Substitutions in an antibody Fv against the toxin RelE

The target was RelE, the toxin of a bacterial addiction module. Its binding site combined largely hydrophobic strands with neighbouring loops and helices bearing both charged and nonpolar side chains.

Target sequence: MSLPVFFLPEAETDLRDAQAWYDSRAFGLGDRFFAAVDGTVMRIGESPLQFPLVHTNSRRALVRRFPYALYFRVEAAAVFMIACAHTSRDPSRWQSRT

Starting Fv: VH: QVQLQESGPGLVKPSETLSLTCTVSGFSVSDYFWHWVRQAPGKGLEWLGVILDDGRTFYNTPFTSRLTISVDTSKNQFSLKLSSVTAADTAVYYCARQYGHYLDHWGQGTLVTVSS VL: EIVLTQSPDFQSVTPKEKVTITCRASQSVNRNIHWYQQKPDQSPKLLIKHASTLESGIPSRFSGSGSGTDFTLTINSLEAEDAATYYCQQSRSILSTFGQGTKLEIK

Predicted structure:
């Protein structure tokens, strides 16, 4: 099942913040982070139900080579990215997002 | 045949509410995401917002306090209300259907002029 | 907000020429860029979806390429009917955006 994938506004902000942080650490690191995110998003779009449920209707996919995860919800018409968070951070930061 | 048709007043007074309806034929309004896009005379396309199949809405940031998009499933229509209009809101308003990621069907557009 | 910047804003073109229009995104949109053509007094019309996939019924002289932040719409051997304004649109975010447009006119 291939569904369109959209980033919700708060997830967009999460990505921008993470990319800016990596850019501040080393030249080109933010671009590498975004490329890893894009690769994970492609895998989610191809087979969204292969990823485990981790909260109510939310699933998690780890971003390869980076300590971040994408959190998303699979709905009838689309997949919605609800958060992108460091794997060591308190999950309550995104669990109230709809 | 899939068709979208915008309707509503062509002239709206400043400070009033602009109200438009898009009538959908050929598909159920409940099965897709629906967009409003406008174009001021001589200007580019400006995305206003979307209503999802379950009624959730997302609006372009400058419009979040003034814009309401709604659906009436019994009439197979979706609607736009933009409050507190000014001359800057003069534009051709388009409704459009989202298929997957892209807008594959557009209405013919309706000009709304905001003038005293 | 994901900003799309098109280049050029305007171009005067000669029939049979190859025309290239660019769209640059302020952050990666992967391949979630779609191109629309708008002729005078008409609604926008989908030309290219997902950066490079031609919509059904669109002439093969149109093509698209790119991924990430840099995208190109190409018209090989321009025809007079291609005089129009062209827009890119990103759909990676649910808050979609359009580029400012590129107007092509015939010399």
């Amino acid at each position: 099942m291939s569904l369109p994938v959209f980033f919700l506004p708060e997830a967009e902000t999460d990505l921008r913040d993470a990319q800016a942080w990596y850019d501040s650490r080393a030249f080109g690191l933010g671009d590498r982070f975004f490329a890893a995110v894009d690769g994970t998003v492609m895998r989610i779009g191809e087979s969204p139900l292969q990823f485990p449920l981790v909260h109510t209707n939310s699933r998690r996919a780890l971003v390869r080579r980076f300590p971040y995860a994408l959190y998303f919800r699979v709905e009838a018409a689309a997949v919605f990215m609800i958060a992108c968070a460091h794997t060591s951070r308190d999950p309550s930061r995104w669990q109230s997002r709809t | 045949q899939v068709q979208l048709q915008e309707s509503g007043p062509g002239l709206v007074k400043p400070s009033e509410t602009l109200s438009l309806t898009c009538t959908v034929s050929g598909f159920s309004v409940s099965d897709y995401f629906w967009h409003w896009v406008r174009q001021a005379p001589g200007k580019g396309l400006e995305w206003l917002g979307v209503i999802l199949d379950d009624g959730r809405t997302f609006y372009n940031t400058p419009f979040t306090s003034r814009l309401t998009i709604s659906v009436d499933t019994s009439k197979n229509q979706f609607s736009l209300k933009l409050s507190s209009v000014t001359a800057a809101d003069t534009a051709v308003y388009y409704c459009a259907r989202q298929y997957g990621h892209y807008l594959d069907h557009w209405g013919q557009g309706t000009l709304v002029t905001v003038s005293s | 907000e994901i900003v799309l910047t098109q280049s050029p804003d305007f171009q005067s073109v000669t029939p049979k020429e190859k025309v290239t229009i660019t769209c640059r995104a302020s952050q990666s949109v992967n391949r979630n860029i779609h191109w629309y053509q708008q002729k005078p007094d008409q609604s926008p019309k989908l030309l290219i979806k997902h950066a490079s996939t031609l919509e059904s019924g669109i002439p093969s002289r149109f093509s698209g390429s790119g991924s990430g932040t840099d995208f190109t719409l190409t018209i090989n051997s321009l025809e007079a009917e291609d005089a129009a304004t062209y827009y890119c649109q990103q759909s990676r975010s649910i808050l979609s955006t359009f580029g400012q447009g590129t107007k092509l006119e015939i010399k």

Numbering runs sequentially along each chain; antibody residues are marked VH or VL, and unmarked residues belong to RelE. The strands presented Phe6, Phe7, Glu75 and Phe80, and the helices Glu12, Leu15, Arg16, Phe34 and Asp38. Every structure and binding verdict here came from computation, not experiment. Each mutant was built on and compared with the baseline, the best design up to that point.

1. The first mutant combined VH D53N with VL N30S and R92F. VH Asp53 had grazed Ala77, VL Asn30 had rested against Asp38, and VL Arg92 had contacted Phe7 and formed a salt bridge with Glu12. Predicted affinity rose, and this became the baseline. VL Phe92 gave up the salt bridge but kept a backbone hydrogen bond to Phe7 and nestled among Phe7, Leu15 and Phe34, while VL Ser30 hydrogen-bonded to Asp38. Covering that hydrophobic patch plausibly helped, although no substitution was isolated.

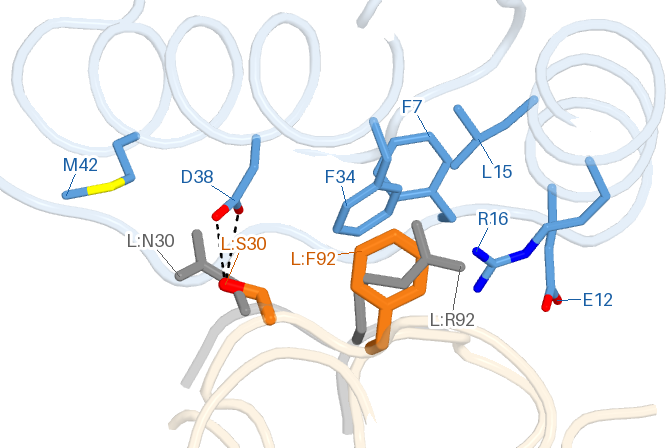
VL R92F and N30S near Phe7, Glu12, Leu15, Phe34 and Asp38, with old side chains gray, new ones orange and target residues blue. Each close-up shows one of several predicted models, with close polar atoms joined by dashes; the text follows the consensus of the predictions, so the two can differ.

2. Next came VH L52D, Q98Y, G100A and H101R. VH Leu52 had lain against Phe80 and VH His101 against Pro4 and Phe6, while the other two hardly reached RelE. The mutant ranked far worse. VH Tyr98 and Arg101 made added strand contacts, but VH Asp52 lost Phe80 and sat near Glu75. Trading hydrophobic packing for charge repulsion may have outweighed the gains.

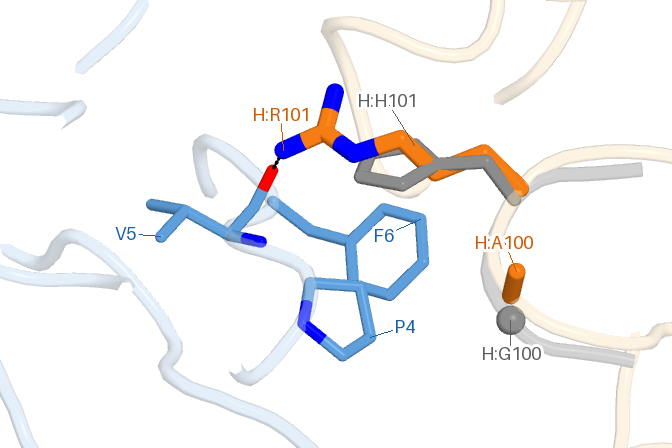
VH H101R and G100A beside Pro4, Val5 and Phe6.

3. VH F58H and G100S were joined by VL S30P and L95I. VH Phe58 had covered Leu8 and Pro9, VH Gly100 had skimmed Pro4 and Phe6, VL Ser30 had bonded to Asp38, and VL Leu95 had touched Pro9. A much weaker binder was predicted. VH His58 only brushed Leu8, and VL Pro30 met Phe34 and Asp38 but could not donate a hydrogen bond. Either loss could have contributed.

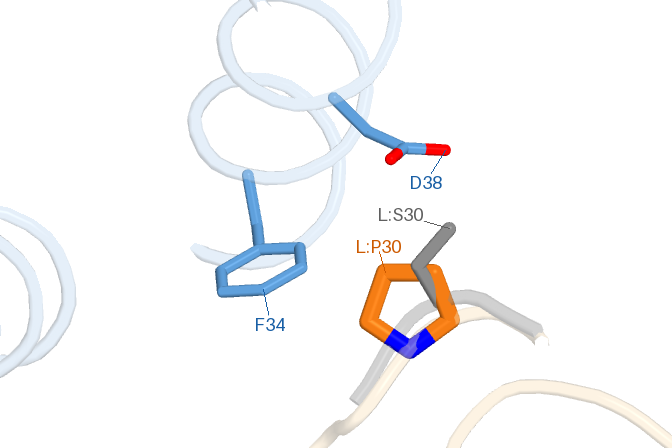
VL S30P beside Phe34 and Asp38.

4. VH F33W alone enlarged a ring that had contacted Ala77, Ala78 and Phe80. This mutant ranked better and became the baseline. VH Trp33 kept Ala78 and Phe80 and exchanged Ala77 for Phe6, suggesting that the larger indole helped by spanning both target phenylalanines.

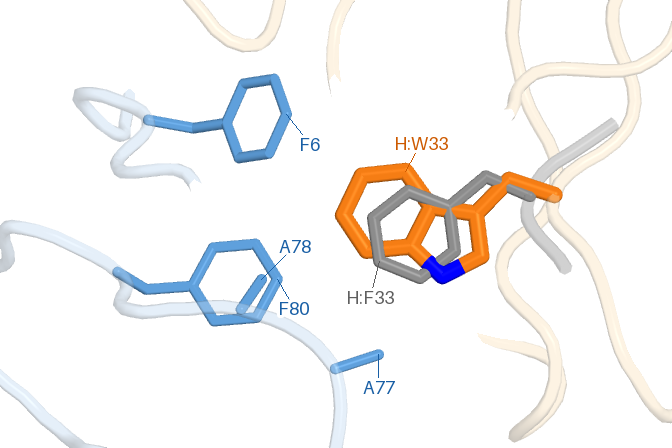
VH F33W among Phe6, Ala77, Ala78 and Phe80.

5. VH D54N neutralized an aspartate lying close to the negatively charged Glu75. Predicted affinity was essentially unchanged, so the baseline stayed. VH Asn54 hydrogen-bonded to Glu75, but VH Arg56 swapped its salt bridge with that residue for a bond to the Thr98 backbone. Gain and loss may have cancelled.

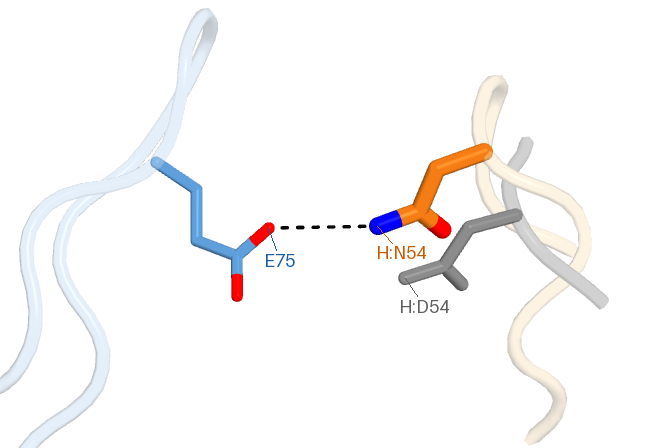
VH D54N next to Glu75.

6. This mutant carried VH W33F and G100E with VL S30R and F92Y. VH Trp33 had reached Phe6, VH Gly100 had been peripheral, VL Ser30 had bonded to Asp38, and VL Phe92 had covered Phe7, Leu15 and Phe34. Predicted affinity fell sharply. VH Phe33 lost Phe6, VL Tyr92 lost Phe34, and VL Arg30 lay across Asp38, Val41 and Met42 without forming a salt bridge. Poorer aromatic packing was one likely cause.

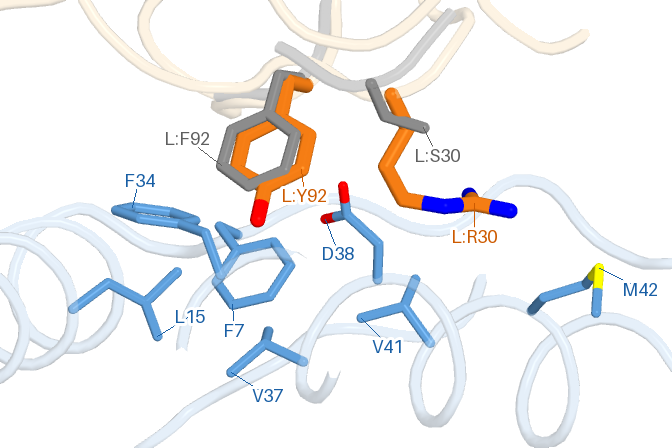
VL F92Y and S30R with Phe7, Leu15, Phe34, Asp38, Val41 and Met42.

7. VH W33I replaced the indole resting on Phe6, Ala78 and Phe80 with a branched aliphatic group. The result ranked far worse. VH Ile33 found no stable contact, and VH Arg56 lost its salt bridge to Glu75. Hydrophobicity alone seemed insufficient here without the reach and flat face of a ring.

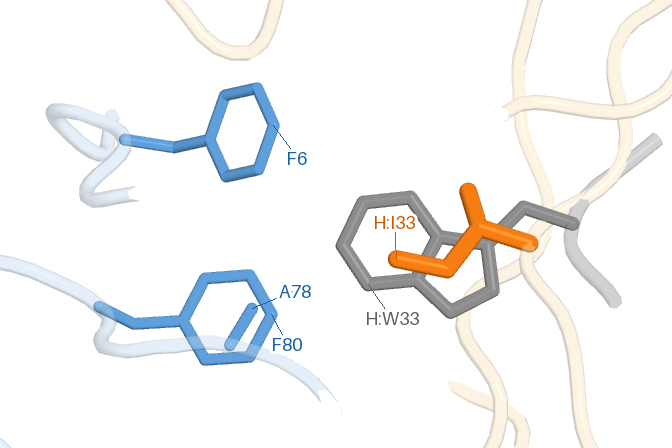
VH W33I facing Phe6, Ala78 and Phe80.

8. VH G100D added a charge where glycine had only skimmed Pro4 and Phe6. The mutant ranked about level with the baseline and was not kept. VH Asp100 remained just as peripheral, which probably explained the tolerance, although VL contacts with Arg16 and Phe34 lapsed elsewhere.

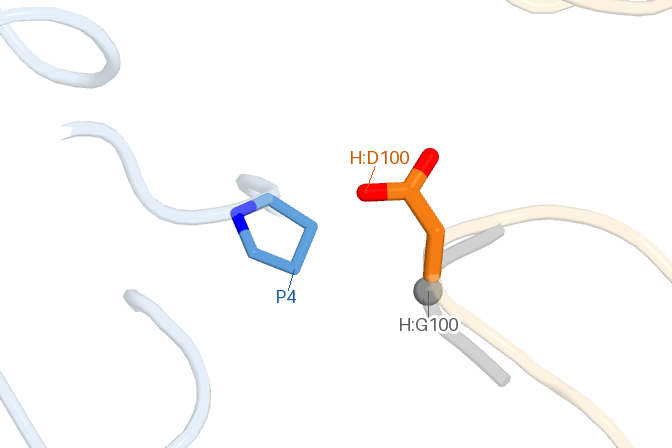
VH G100D near Pro4.

9. VH G100D was then paired with two reversions, VH W33F and VL F92R, at residues that had reached Phe6 and the Leu15 and Phe34 patch, respectively. The mutant was expected to be a weaker binder. Those contacts disappeared, and VL Arg92 held only Phe7, without its earlier salt bridge. Since VH G100D alone had been neutral, the reversions were the likelier cause.

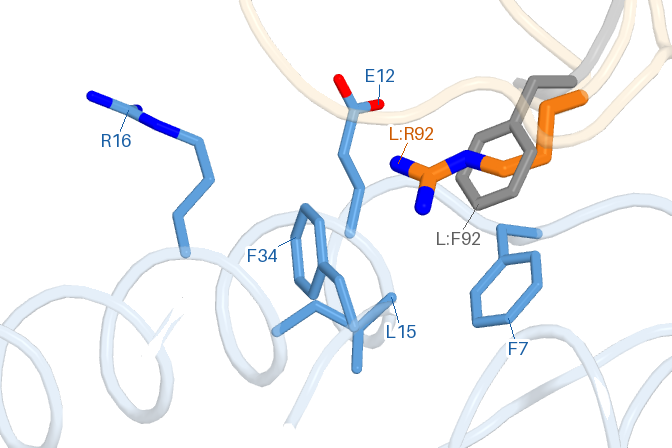
VL F92R with Phe7, Glu12, Leu15, Arg16 and Phe34.

10. VL Q27D, F92L, S93Y and I94F came together. In that order, the old residues had touched Arg16, covered the Phe7 patch, hydrogen-bonded to Glu12, and lain along Phe6, Leu8 and Pro9. Predicted affinity dropped steeply. VL Asp27 gained a salt bridge to Arg16 and both new rings found packing partners, but VL Leu92 reached only Phe7 and VL Tyr93 made no hydrogen bond to Glu12. The new contacts apparently could not replace the original fit.

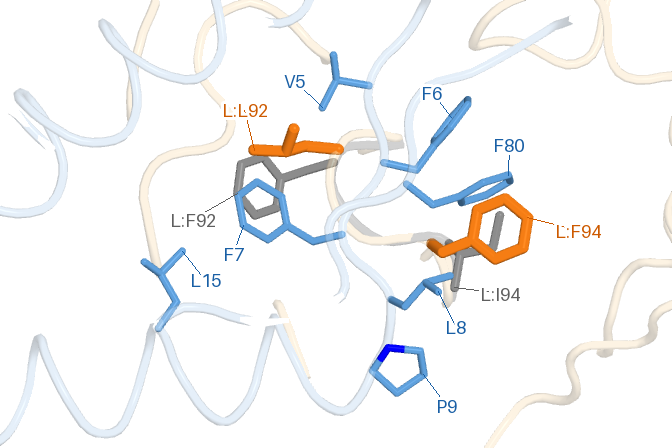
VL I94F and F92L with Phe6, Phe7, Leu8, Pro9, Leu15 and Phe80.

11. VL Q27D, S28R and S30K put charges into CDR-L1, where VL Gln27 had touched Arg16, VL Ser28 had met Arg16 and Phe34, and VL Ser30 had bonded to Asp38. This mutant ranked far below the baseline. VL Asp27 again paired with Arg16, while VL Lys30 touched Asp38 without a hydrogen bond. That loss, or placing VL Arg28 near Arg16, may have hurt, but the contacts did not explain so large a fall.

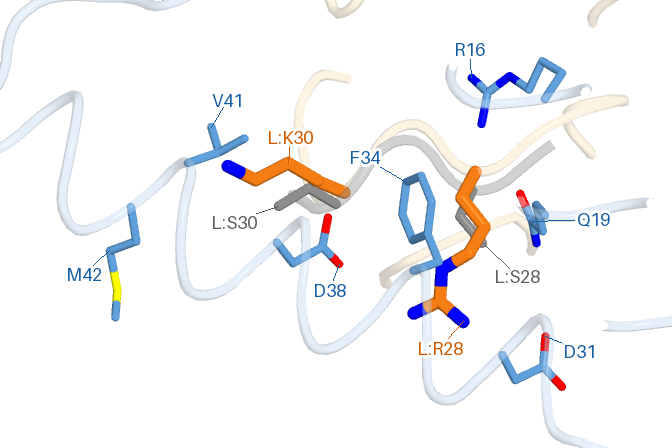
VL S28R and S30K near Arg16, Gln19, Phe34 and Asp38.

12. VH W33F, G100E and H101N accompanied VL F92P. Apart from the peripheral glycine, the old residues had all placed rings on RelE, around Pro4, Phe6 and Phe7. A far weaker binder was expected. VH Phe33 retained only Phe80, VH Asn101 only Phe6, and VL Pro92 only the backbone bond to Phe7. Thinner packing by both chains was the probable reason.

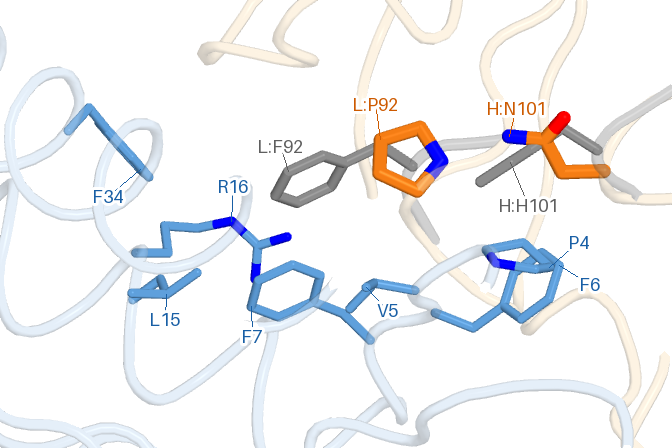
VL F92P and VH H101N with Pro4, Phe6, Phe7, Leu15 and Phe34.

13. Another mutant combined VH W33F, D54N, Q98L and G100D. VH Trp33 had contacted Phe6, Ala78 and Phe80, VH Asp54 had faced Glu75, and VH Gln98 and Gly100 had grazed Phe6. Predicted affinity rose, and all four substitutions entered the baseline. VH Leu98 now pressed against Phe6, VH Asn54 bonded to Glu75 with the VH Arg56 salt bridge intact, and VH Phe33, Leu52, Asn53 and Asn54 gathered around Ala76. The new leucine may have taken over the tryptophan's role at Phe6, though only the combination could be credited.

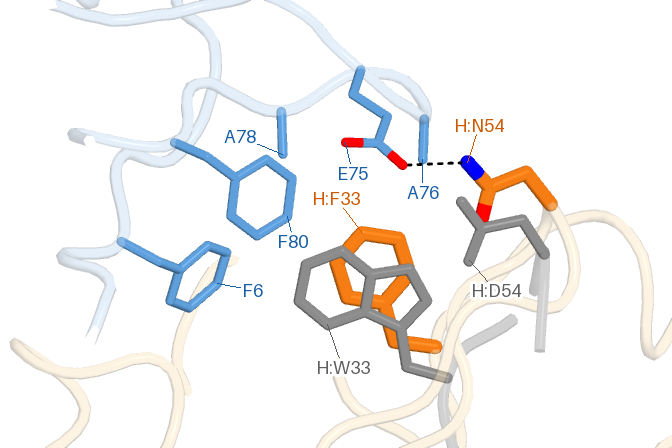
VH W33F and D54N with Phe6, Glu75, Ala76, Ala78 and Phe80.

14. VL S30L, S91A and F92R followed. VL Ser30 had engaged Phe34 and Asp38, VL Ser91 had brushed Val5 and Phe6, and VL Phe92 had covered its hydrophobic patch. The mutant ranked worse. VL Arg92 regained the Glu12 salt bridge but lost Leu15, VL Leu30 could not hydrogen-bond to Asp38, and VH packing around Ala76 loosened. The salt bridge seemingly failed to repay these losses.

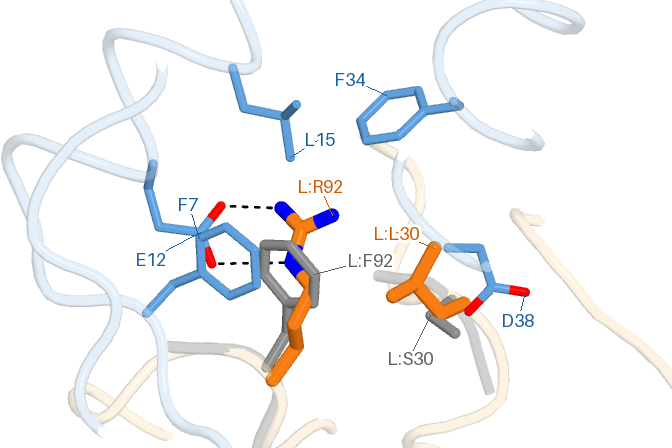
VL F92R and S30L with Phe7, Glu12, Leu15, Phe34 and Asp38.

15. VL S91L enlarged a serine that had scarcely reached Val5 and Phe6. Predicted affinity held steady, and the baseline was retained. VL Leu91 packed against Phe6, but VH Leu52 and Asn54 lost Ala76 and VL Gln27 lost a bond to the Glu12 backbone, perhaps offsetting the gain.

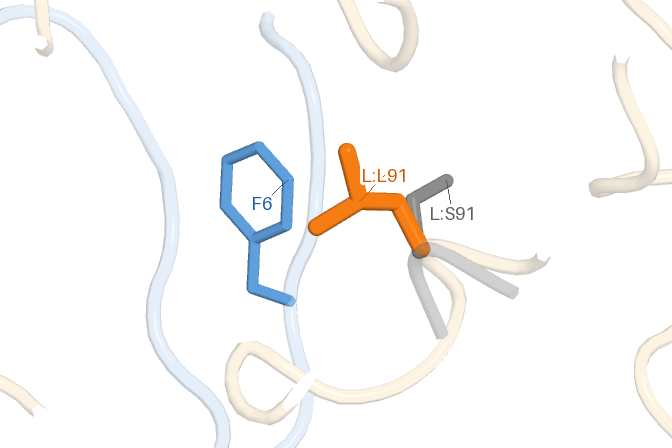
VL S91L beside Phe6.

16. VH F33L and N54S were combined with VL F92I and I94V. VH Phe33 had touched Ala76, Ala78 and Phe80, VH Asn54 had bonded to Glu75, VL Phe92 had covered its patch, and VL Ile94 had met Phe6, Leu8 and Phe80. Predicted affinity fell a long way. Both new VH residues nearly lost touch with RelE, while VL Ile92 packed only against Phe7 and VL Val94 only against Leu8. The backbone bonds to Phe7 survived, pointing to lost side-chain contacts as the likely cause.

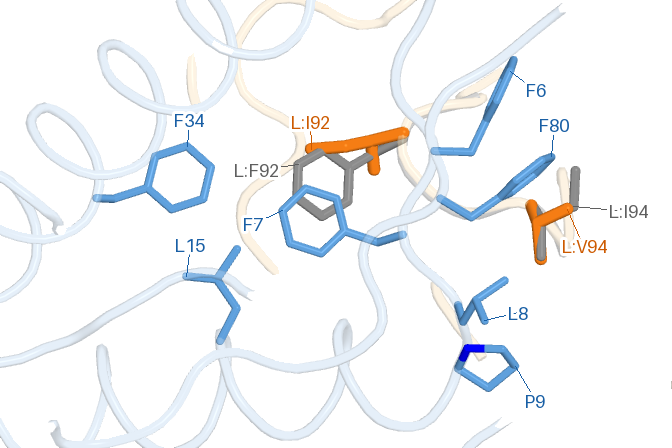
VL I94V and F92I with Phe6, Phe7, Leu8, Leu15, Phe34 and Phe80.

The best design was mutant 13, which ranked far better than the start and had a confidently predicted interface. It carried VH D53N, D54N, Q98L and G100D, plus VL N30S and R92F.

Final Fv: VH: QVQLQESGPGLVKPSETLSLTCTVSGFSVSDYFWHWVRQAPGKGLEWLGVILNNGRTFYNTPFTSRLTISVDTSKNQFSLKLSSVTAADTAVYYCARLYDHYLDHWGQGTLVTVSS VL: EIVLTQSPDFQSVTPKEKVTITCRASQSVSRNIHWYQQKPDQSPKLLIKHASTLESGIPSRFSGSGSGTDFTLTINSLEAEDAATYYCQQSFSILSTFGQGTKLEIK

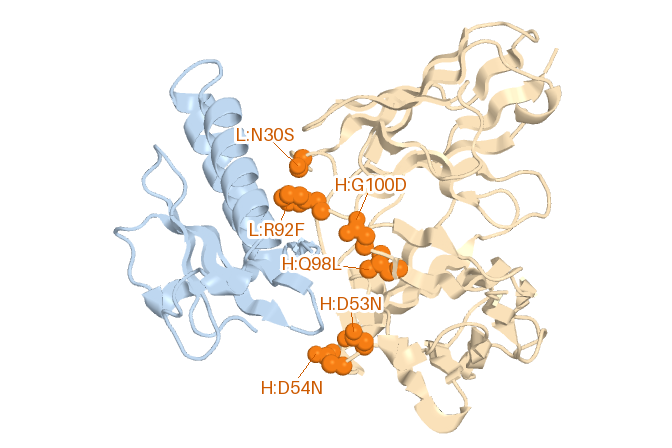
The final complex, with RelE pale blue, the Fv pale orange and side chains that differ from the start as orange spheres.

Against RelE, the predictions favored a hydrophobic core bordered by small, neutral hydrogen-bonding groups. VL Phe92 and Ile94 held the Phe7 backbone while their side chains covered Leu15 and Phe34, and Phe6, Leu8 and Phe80, respectively. VH position 33 did best with an aromatic ring: tryptophan, or phenylalanine in the combination that included VH Leu98. VH Leu52, Phe58 and His101 completed the packing. At the edges, the best design placed VL Ser30 against Asp38, VL Ser93 against Glu12, and VH Asn54 and Arg56 against Glu75, while VH position 100 and VL position 91 tolerated some change. The predictions disfavored aliphatic residues at VH position 33 and, on the evidence of combined substitutions only, replacing VL Phe92, putting an acid at VH position 52, or loading CDR-L1 with long charged side chains.